# Side-chain replacements in a minibinder against a RidA family protein

Target, a RidA family protein from Alphaproteobacteria: MTFLKHVPSTISPSFSEALSIVTPAGTWIFISGQVGVPLPPAQGDVTFEVEVRTTFERIRESLGKAGAGMEHVVNIKTYLTDLAPYGVFSRIRGEIFPNNPPTSTAVQVAGLLLNATIEIDAVAFLPTGAAA

Starting minibinder, 71 residues: MPKIYKVKIKHKGKTYRLVVASDDDDAPKVTLRFKDEDGDELFSVTLKVSDKGVKVIEPTDPEVEVEVEER

Co-folded model of the target and the binder:
């Protein structure tokens, strides 16, 4: 389909890292969930703040492959194995999105892959003519 | 506003990319522990992260290398 653009996952052939839907008004960009722990073959006990910041950086990198930046994010969903450190996540979310913050849902889940404690997916919209 | 650093931690031919931030001039230590799939420690590294940069303190393996890029 000519209106779809794929950034293939380096992790699995069964999903895309990013998927763009091109319309006359702009491009919708869907980012698969990212985690912020060391990637295989290693595992890591990094601090929660390091994990959150690394997760957002990986989202920024995926957006960049699709031609967008964090300022184009309109929605995030956040999955936490423990809600106790939500305040740390919320403070960092405010640093990442200082203007026109996205819609946001945060929920607790039973577990995440790779022993992650946070995972975030994102949706962005890049209006026609807005890309640098 | 904190300074944000992308850190590249290299150990025995493998590279791990993480993001750390300063909080203020009184730099707290951040200890990062890396384990194999069985949960046994491969190495750890402690970083002092400040507005002046990232300082590597007491890696458990002298072959650990850390490269830093300010964001």
């Amino acid at each position: 389909m000519t209106f779809l653009k794929h950034v293939p996952s380096t992790i699995s052939p069964s999903f895309s890292e990013a998927l763009s839907i091109v319309t006359p008004a702009g491009t919708w960009i869907f980012i698969s969930g990212q985690v912020g722990v060391p990637l295989p073959p290693a595992q890591g006990d990094v601090t929660f703040e390091v994990e959150v910041r690394t997760t957002f950086e990986r989202i920024r990198e995926s957006l960049g492959k699709a031609g967008a930046g964090m300022e184009h994010v309109v929605n995030i969903k956040t999955y936490l194995t423990d809600l106790a450190p939500y305040g740390v996540f919320s403070r960092i979310r405010g640093e990442i999105f200082p203007n026109n913050p996205p819609t946001s849902t945060a929920v607790q889940v039973a577990g995440l892959l790779l022993n992650a404690t946070i995972e975030i997916d994102a949706v962005a919209f890049l209006p026609t003519g807005a890309a640098a | 506003m904190p300074k944000i650093y992308k850190v590249k931690i290299k150990h025995k031919g493998k590279t791990y990319r993480l993001v750390v931030a300063s909080d203020d001039d009184d730099a707290p230590k951040v200890t990062l522990r890396f384990k194999d799939e069985d949960g046994d420690e491969l190495f750890s590294v402690t970083l002092k992260v400040s507005d002046k940069g990232v300082k590597v303190i007491e890696p458990t393996d002298p072959e650990v290398e850390v490269e830093v890029e300010e964001r």

The site on the target comprised a loop carrying Pro38, Pro41 and Ala42, a short strand from Gln43 to Asp45, the adjoining Val46, and a helical face running from Val50 to Glu61. The binder met it mainly with its second and third strands. All structures and outcomes here were computed, so each verdict reflects a predicted interface and not a laboratory measurement.

Each trial was compared with the baseline, the best design up to that point. All replacements were in the binder.

## Trial 1: p.Arg33Asn and p.Glu37Lys

Together, p.Arg33Asn and p.Glu37Lys were expected to reduce affinity greatly. Binder Arg33, in the third strand, had paired backbone to backbone with target Asp45, while loop residue Glu37 had hydrogen-bonded through its backbone to target Gln43. The variant could not be placed reliably. Asparagine favors strands less than arginine does, which may have weakened the pairing.

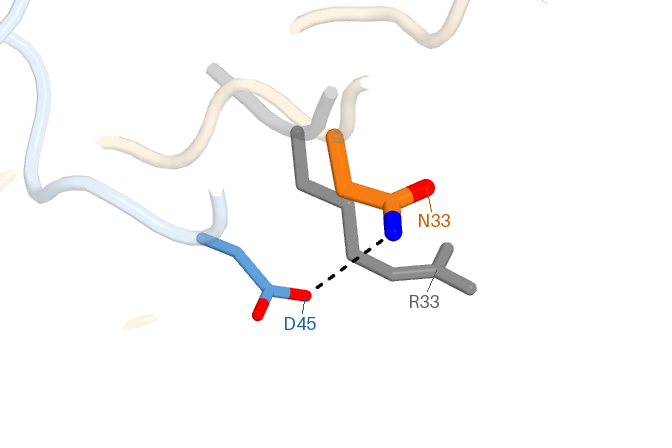
Binder p.Arg33Asn beside target Asp45, with the old side chain gray, the new one orange and the target's residues blue. These views use one predicted model apiece and draw its polar contacts as dashes; some don't hold up in repeat predictions, and the text doesn't count them.

## Trial 2: p.Leu32Met, p.Arg33Asn and p.Arg71Leu

With p.Leu32Met, p.Arg33Asn and p.Arg71Leu, expected affinity fell sharply. Binder Leu32 had rested against target Val46 and Val50, and the terminal Arg71 had formed a salt bridge with target Glu57. Methionine is more flexible than leucine, and leucine cannot make a salt bridge, but no dependable model emerged to show what mattered.

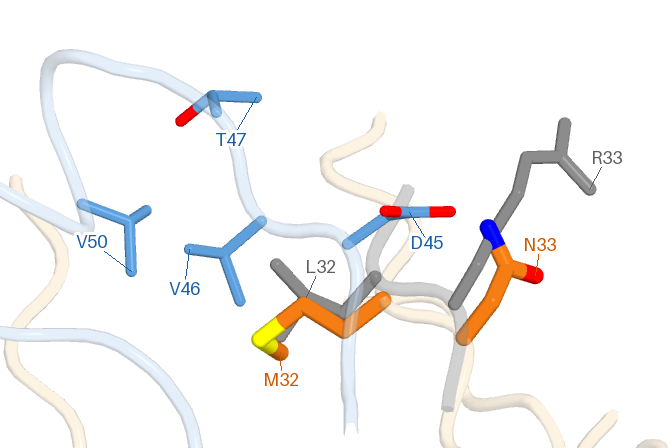
Binder p.Leu32Met and p.Arg33Asn near target Asp45, Val46, Thr47 and Val50.

## Trial 3: p.Asp24Glu and p.Arg71Leu

The pair p.Asp24Glu and p.Arg71Leu was also expected to lower affinity steeply. The binding arrangement became uncertain. Binder Asp24 lay in a loop without lasting target contact, and glutamate preserved its charge, so losing Arg71's attraction to target Glu57 seemed the likelier cause.

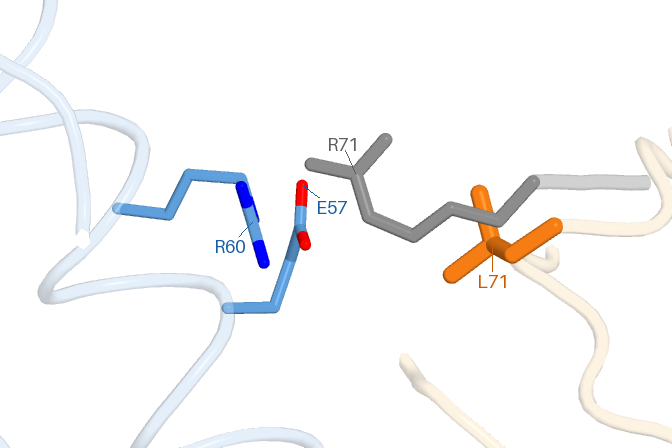
Binder p.Arg71Leu beside target Glu57 and Arg60.

## Trial 4: p.Asp36Ser and p.Arg71Leu

A large drop in affinity was predicted for p.Asp36Ser with p.Arg71Leu. Binder Asp36, in the loop after the third strand, had reached target Gln43 through its backbone, a bond serine could in principle keep. No trustworthy complex was obtained, and suspicion again fell on position 71.

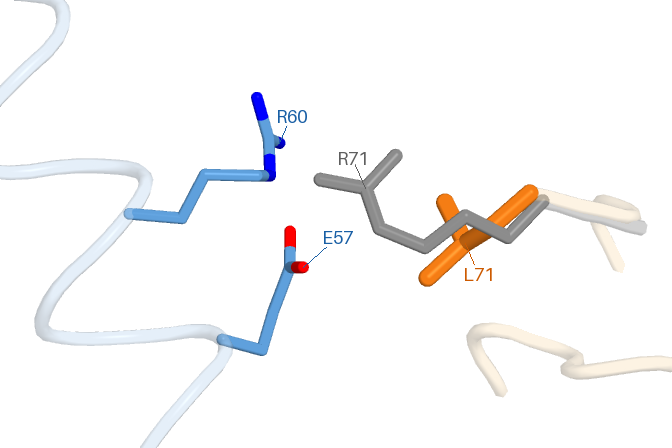
Binder p.Arg71Leu with target Glu57 and Arg60.

## Trial 5: p.Val20Ala and p.Arg33Ile

Combining p.Val20Ala and p.Arg33Ile was expected to weaken affinity severely. Binder Val20, in the second strand, had only grazed target Val50, and the variant's placement was unreliable. Isoleucine suits strands, so strand preference at position 33 could not explain this result. Losing arginine's charge near target Asp45, or valine's support of the binder's sheet, might have contributed.

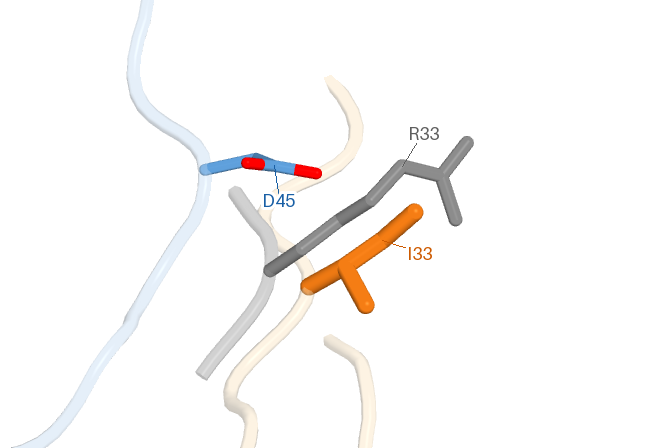
Binder p.Arg33Ile beside target Asp45.

## Trial 6: p.Lys14Glu and p.Glu37Lys

The replacements p.Lys14Glu and p.Glu37Lys were expected to enhance affinity, and the variant became the baseline. Binder Glu14, in the second strand, lay against target Pro41 as lysine had, and Lys37 kept the backbone bond to target Gln43. Binder Phe34 gained contact with target Ala42, while binder Lys35 lost its salt bridge to target Asp45.

Neither charge reversal created a salt bridge, so the gain had no obvious source. Lys37 was evidently acceptable here, which pointed toward Asn33 as the difficulty in trial 1.

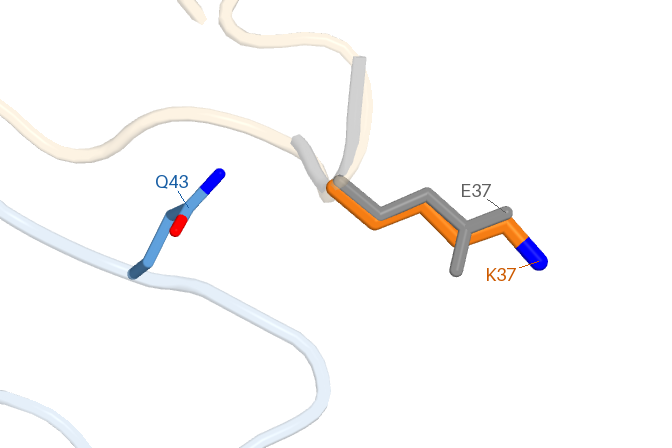
Binder p.Glu37Lys beside target Gln43.

## Trial 7: p.Arg33Asn and p.Asp36Asn

Introducing p.Arg33Asn and p.Asp36Asn was expected to reduce affinity. Both asparagines retained their backbone bonds, to target Asp45 and Gln43 respectively, but binder Leu32 lost its packing against target Val50. A small shift of the third strand may have loosened this hydrophobic contact.

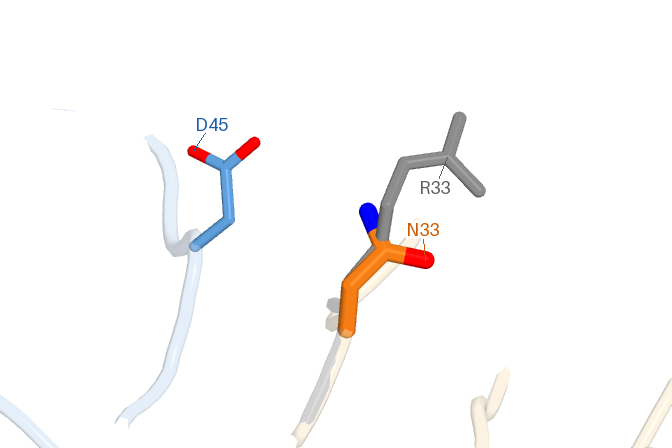
Binder p.Arg33Asn next to target Asp45.

## Trial 8: p.Phe34Thr and p.Gly39Leu

For p.Phe34Thr with p.Gly39Leu, the predicted loss of affinity was large. Binder Phe34 had covered target Pro38 and Ala42, a nonpolar surface that the small, polar threonine would probably leave exposed. Binder Gly39 had just brushed target Gln43, and leucine there could have strained the binder's loop. Without a credible complex, these explanations remained tentative.

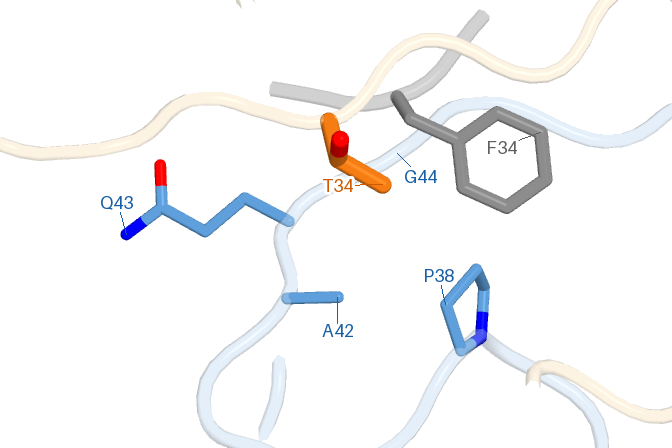
Binder p.Phe34Thr near target Pro38, Ala42, Gln43 and Gly44.

## Trial 9: p.Ile4Val, p.Asp24Glu and p.Arg33Asn

Expected affinity declined with p.Ile4Val, p.Asp24Glu and p.Arg33Asn. Binder Val4, in the first strand, skimmed target Arg53 as isoleucine had, Glu24 made no stable target contact, and Asn33 still paired with target Asp45. Binder Phe34, however, no longer packed against target Ala42. As in trial 7, a neighbor of Asn33 had lost contact, hinting at a disturbed strand.

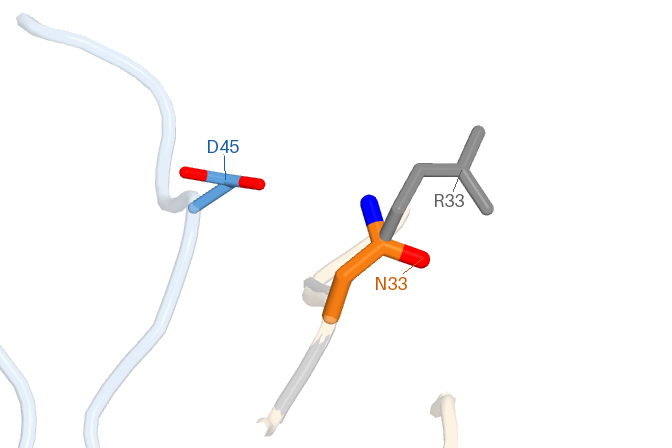
Binder p.Arg33Asn alongside target Asp45.

## Trial 10: p.Leu32Trp and p.Arg71Ala

Together, p.Leu32Trp and p.Arg71Ala were expected to reduce affinity drastically. Binder Trp32 gave up leucine's packing against target Val46 and Val50 and only grazed Asp45. Ala71 lost both the salt bridge to target Glu57 and the contact with Arg60.

Although binder Val20 now packed against target Val50, the binder's Arg33 lost its pairing with target Asp45, its Leu18 left target Thr54, and its Lys6 lost a salt bridge to target Glu61. The bulky indole may have pried the interface apart.

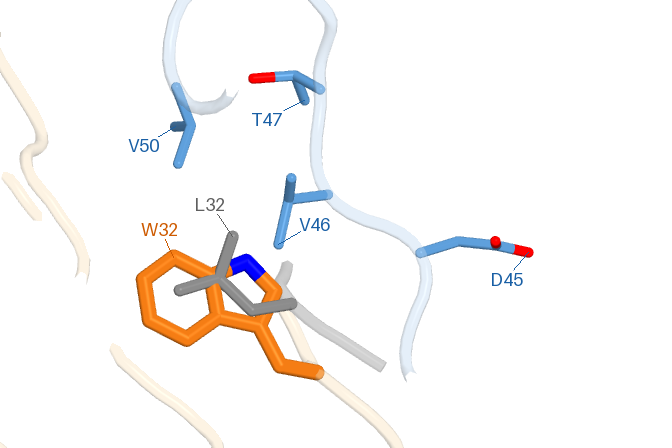
Binder p.Leu32Trp near target Asp45, Val46, Thr47 and Val50.

## Trial 11: p.Lys6Ala and p.Glu14Asp

Lower affinity was expected from p.Lys6Ala and p.Glu14Asp. Binder Lys6 had reached from the first strand to form salt bridges with target Glu57 and Glu61, whereas the short, neutral alanine made no lasting contact. Binder Asp14 stayed against target Pro41, now joined by binder Tyr16. Binder Arg17 picked up a salt bridge to target Glu61, but binder Leu32 left target Val50. The new contacts apparently did not make up for the losses.

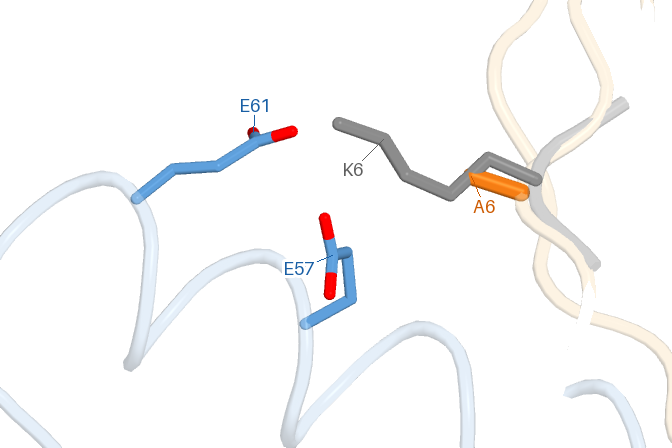
Binder p.Lys6Ala beside target Glu57 and Glu61.

## Trial 12: p.Leu18His and p.Arg33Tyr

The combination of p.Leu18His and p.Arg33Tyr was expected to cut affinity heavily. Binder Leu18, in the second strand, had nestled among target Pro38, Val46, Val50 and Thr54. A polar imidazole probably suited this largely hydrophobic patch poorly. The variant's position was uncertain, however, and Tyr33 could have shared responsibility.

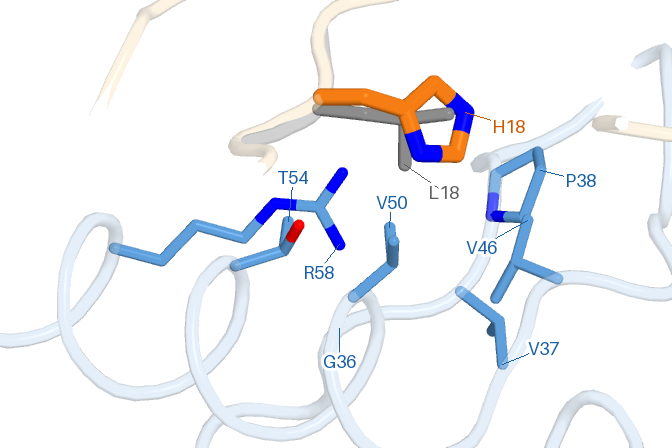
Binder p.Leu18His, overlaid on the earlier design's pose, among target Gly36, Val37, Pro38, Val46, Val50, Thr54 and Arg58.

## Trial 13: p.Asp36Ser, p.Lys37Gln and p.Pro59Lys

With p.Asp36Ser, p.Lys37Gln and p.Pro59Lys, affinity was expected to rise, and all three were carried into the baseline. Binder Ser36 and Gln37 kept their backbone bonds to target Gln43, and the Gln37 side chain added hydrogen bonds to the backbone of target Pro41 and Ala42. Binder Lys59, in the fifth strand, had no steady target contact, like the proline before it, and binder Phe34 lost its packing on target Ala42.

Glutamine's amide is well suited to exposed backbone and plausibly supplied the gain, although it was not tested alone.

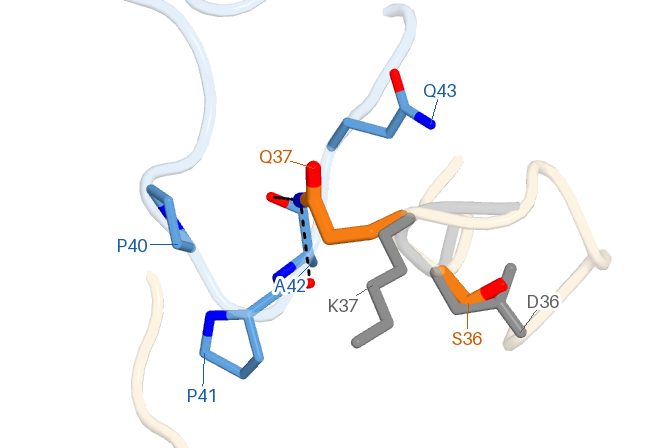
Binder p.Lys37Gln and p.Asp36Ser near target Pro40, Pro41, Ala42 and Gln43.

## Trial 14: p.Ala21Gln and p.Lys35Leu

Pairing p.Ala21Gln with p.Lys35Leu was expected to reduce affinity greatly, and it left the binding arrangement unresolved. Binder Ala21, in the second strand, had packed against target Arg53, where glutamine may have been too large. Binder Lys35 had paired backbone to backbone with target Gln43. Leucine could keep that bond, but would remove a positive charge near target Asp45.

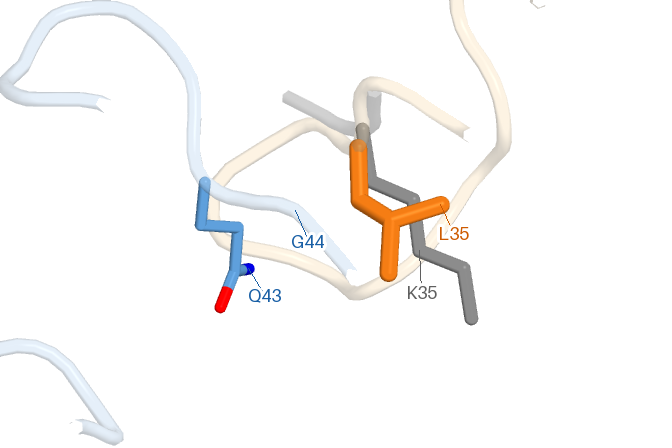
Binder p.Lys35Leu, overlaid on the earlier design's pose, beside target Gln43 and Gly44.

## Trial 15: p.Arg33Asn and p.Arg71Leu

A decrease in affinity was predicted for p.Arg33Asn with p.Arg71Leu. Binder Asn33 still paired with target Asp45, and Leu71 touched target Glu57 without the salt bridge. Arg71's unfavorable proximity to target Arg60 was gone, but binder Lys6 now approached that same positive charge. Binder Leu18 regained contact with target Pro38, apparently too little to offset the poorer charge pairing.

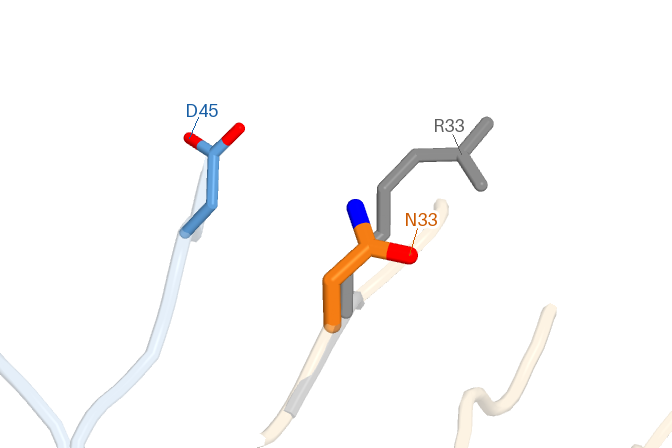
Binder p.Arg33Asn with target Asp45.

## Trial 16: p.Ile4Val and p.Glu14Lys

The replacements p.Ile4Val and p.Glu14Lys were expected to reduce affinity. Binder Val4 still grazed target Arg53 and Lys14 still lay against target Pro41, yet binder Arg71 lost its salt bridge to target Glu57. The local contacts did not explain this. The result agreed with trial 6 in suggesting a preference for Glu14, though Val4 could equally have been responsible.

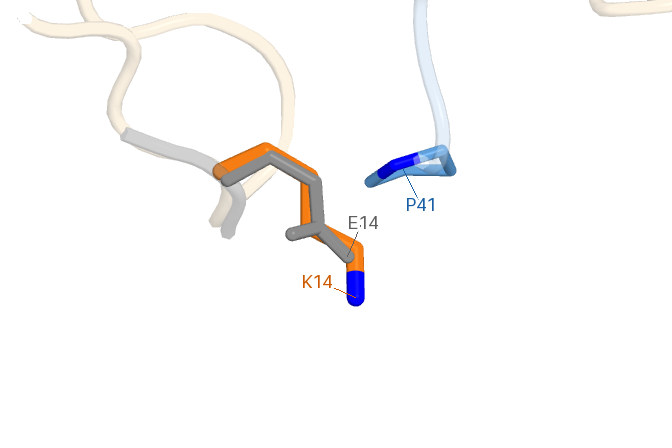
Binder p.Glu14Lys beside target Pro41.

## The design with p.Lys14Glu, p.Asp36Ser, p.Glu37Gln and p.Pro59Lys

The best design came from trial 13. Its modelled interface was confident, and its affinity was expected to be much higher than that of the starting design.

Final minibinder: MPKIYKVKIKHKGETYRLVVASDDDDAPKVTLRFKSQDGDELFSVTLKVSDKGVKVIEKTDPEVEVEVEER

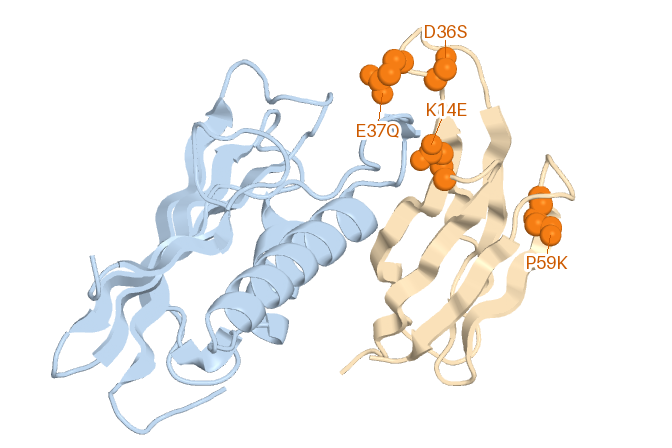
The whole final complex, with the target pale blue, the binder pale orange and side chains that differ from the start as orange spheres.

## What the predictions favored at this site

The predictions favored a hydrophobic center, with binder Leu18 and Leu32 against target Val46 and Val50, and Phe34 against target Pro38. Binder Val19 and the small Ala21 fitted the target helix around Arg53. Beside this center, the backbones of binder Arg33 and Lys35 paired with target Asp45 and Gln43.

At the edges, long, positive side chains at binder positions 6 and 71 suited the target's acidic patch of Glu57 and Glu61. The target's Pro41–Gln43 stretch was best met by a binder loop carrying Ser36 and a hydrogen-bonding Gln37, together with Glu14 and Tyr16 from the second strand.

The predictions disfavored variants with polar side chains at binder positions 18 or 34, more bulk at 21 or 32, or no positive charge at 6, 35 or 71. Every variant that replaced Arg33 also fared worse, even when its backbone pairing survived. Because replacements were always made in groups, these preferences remained inferences.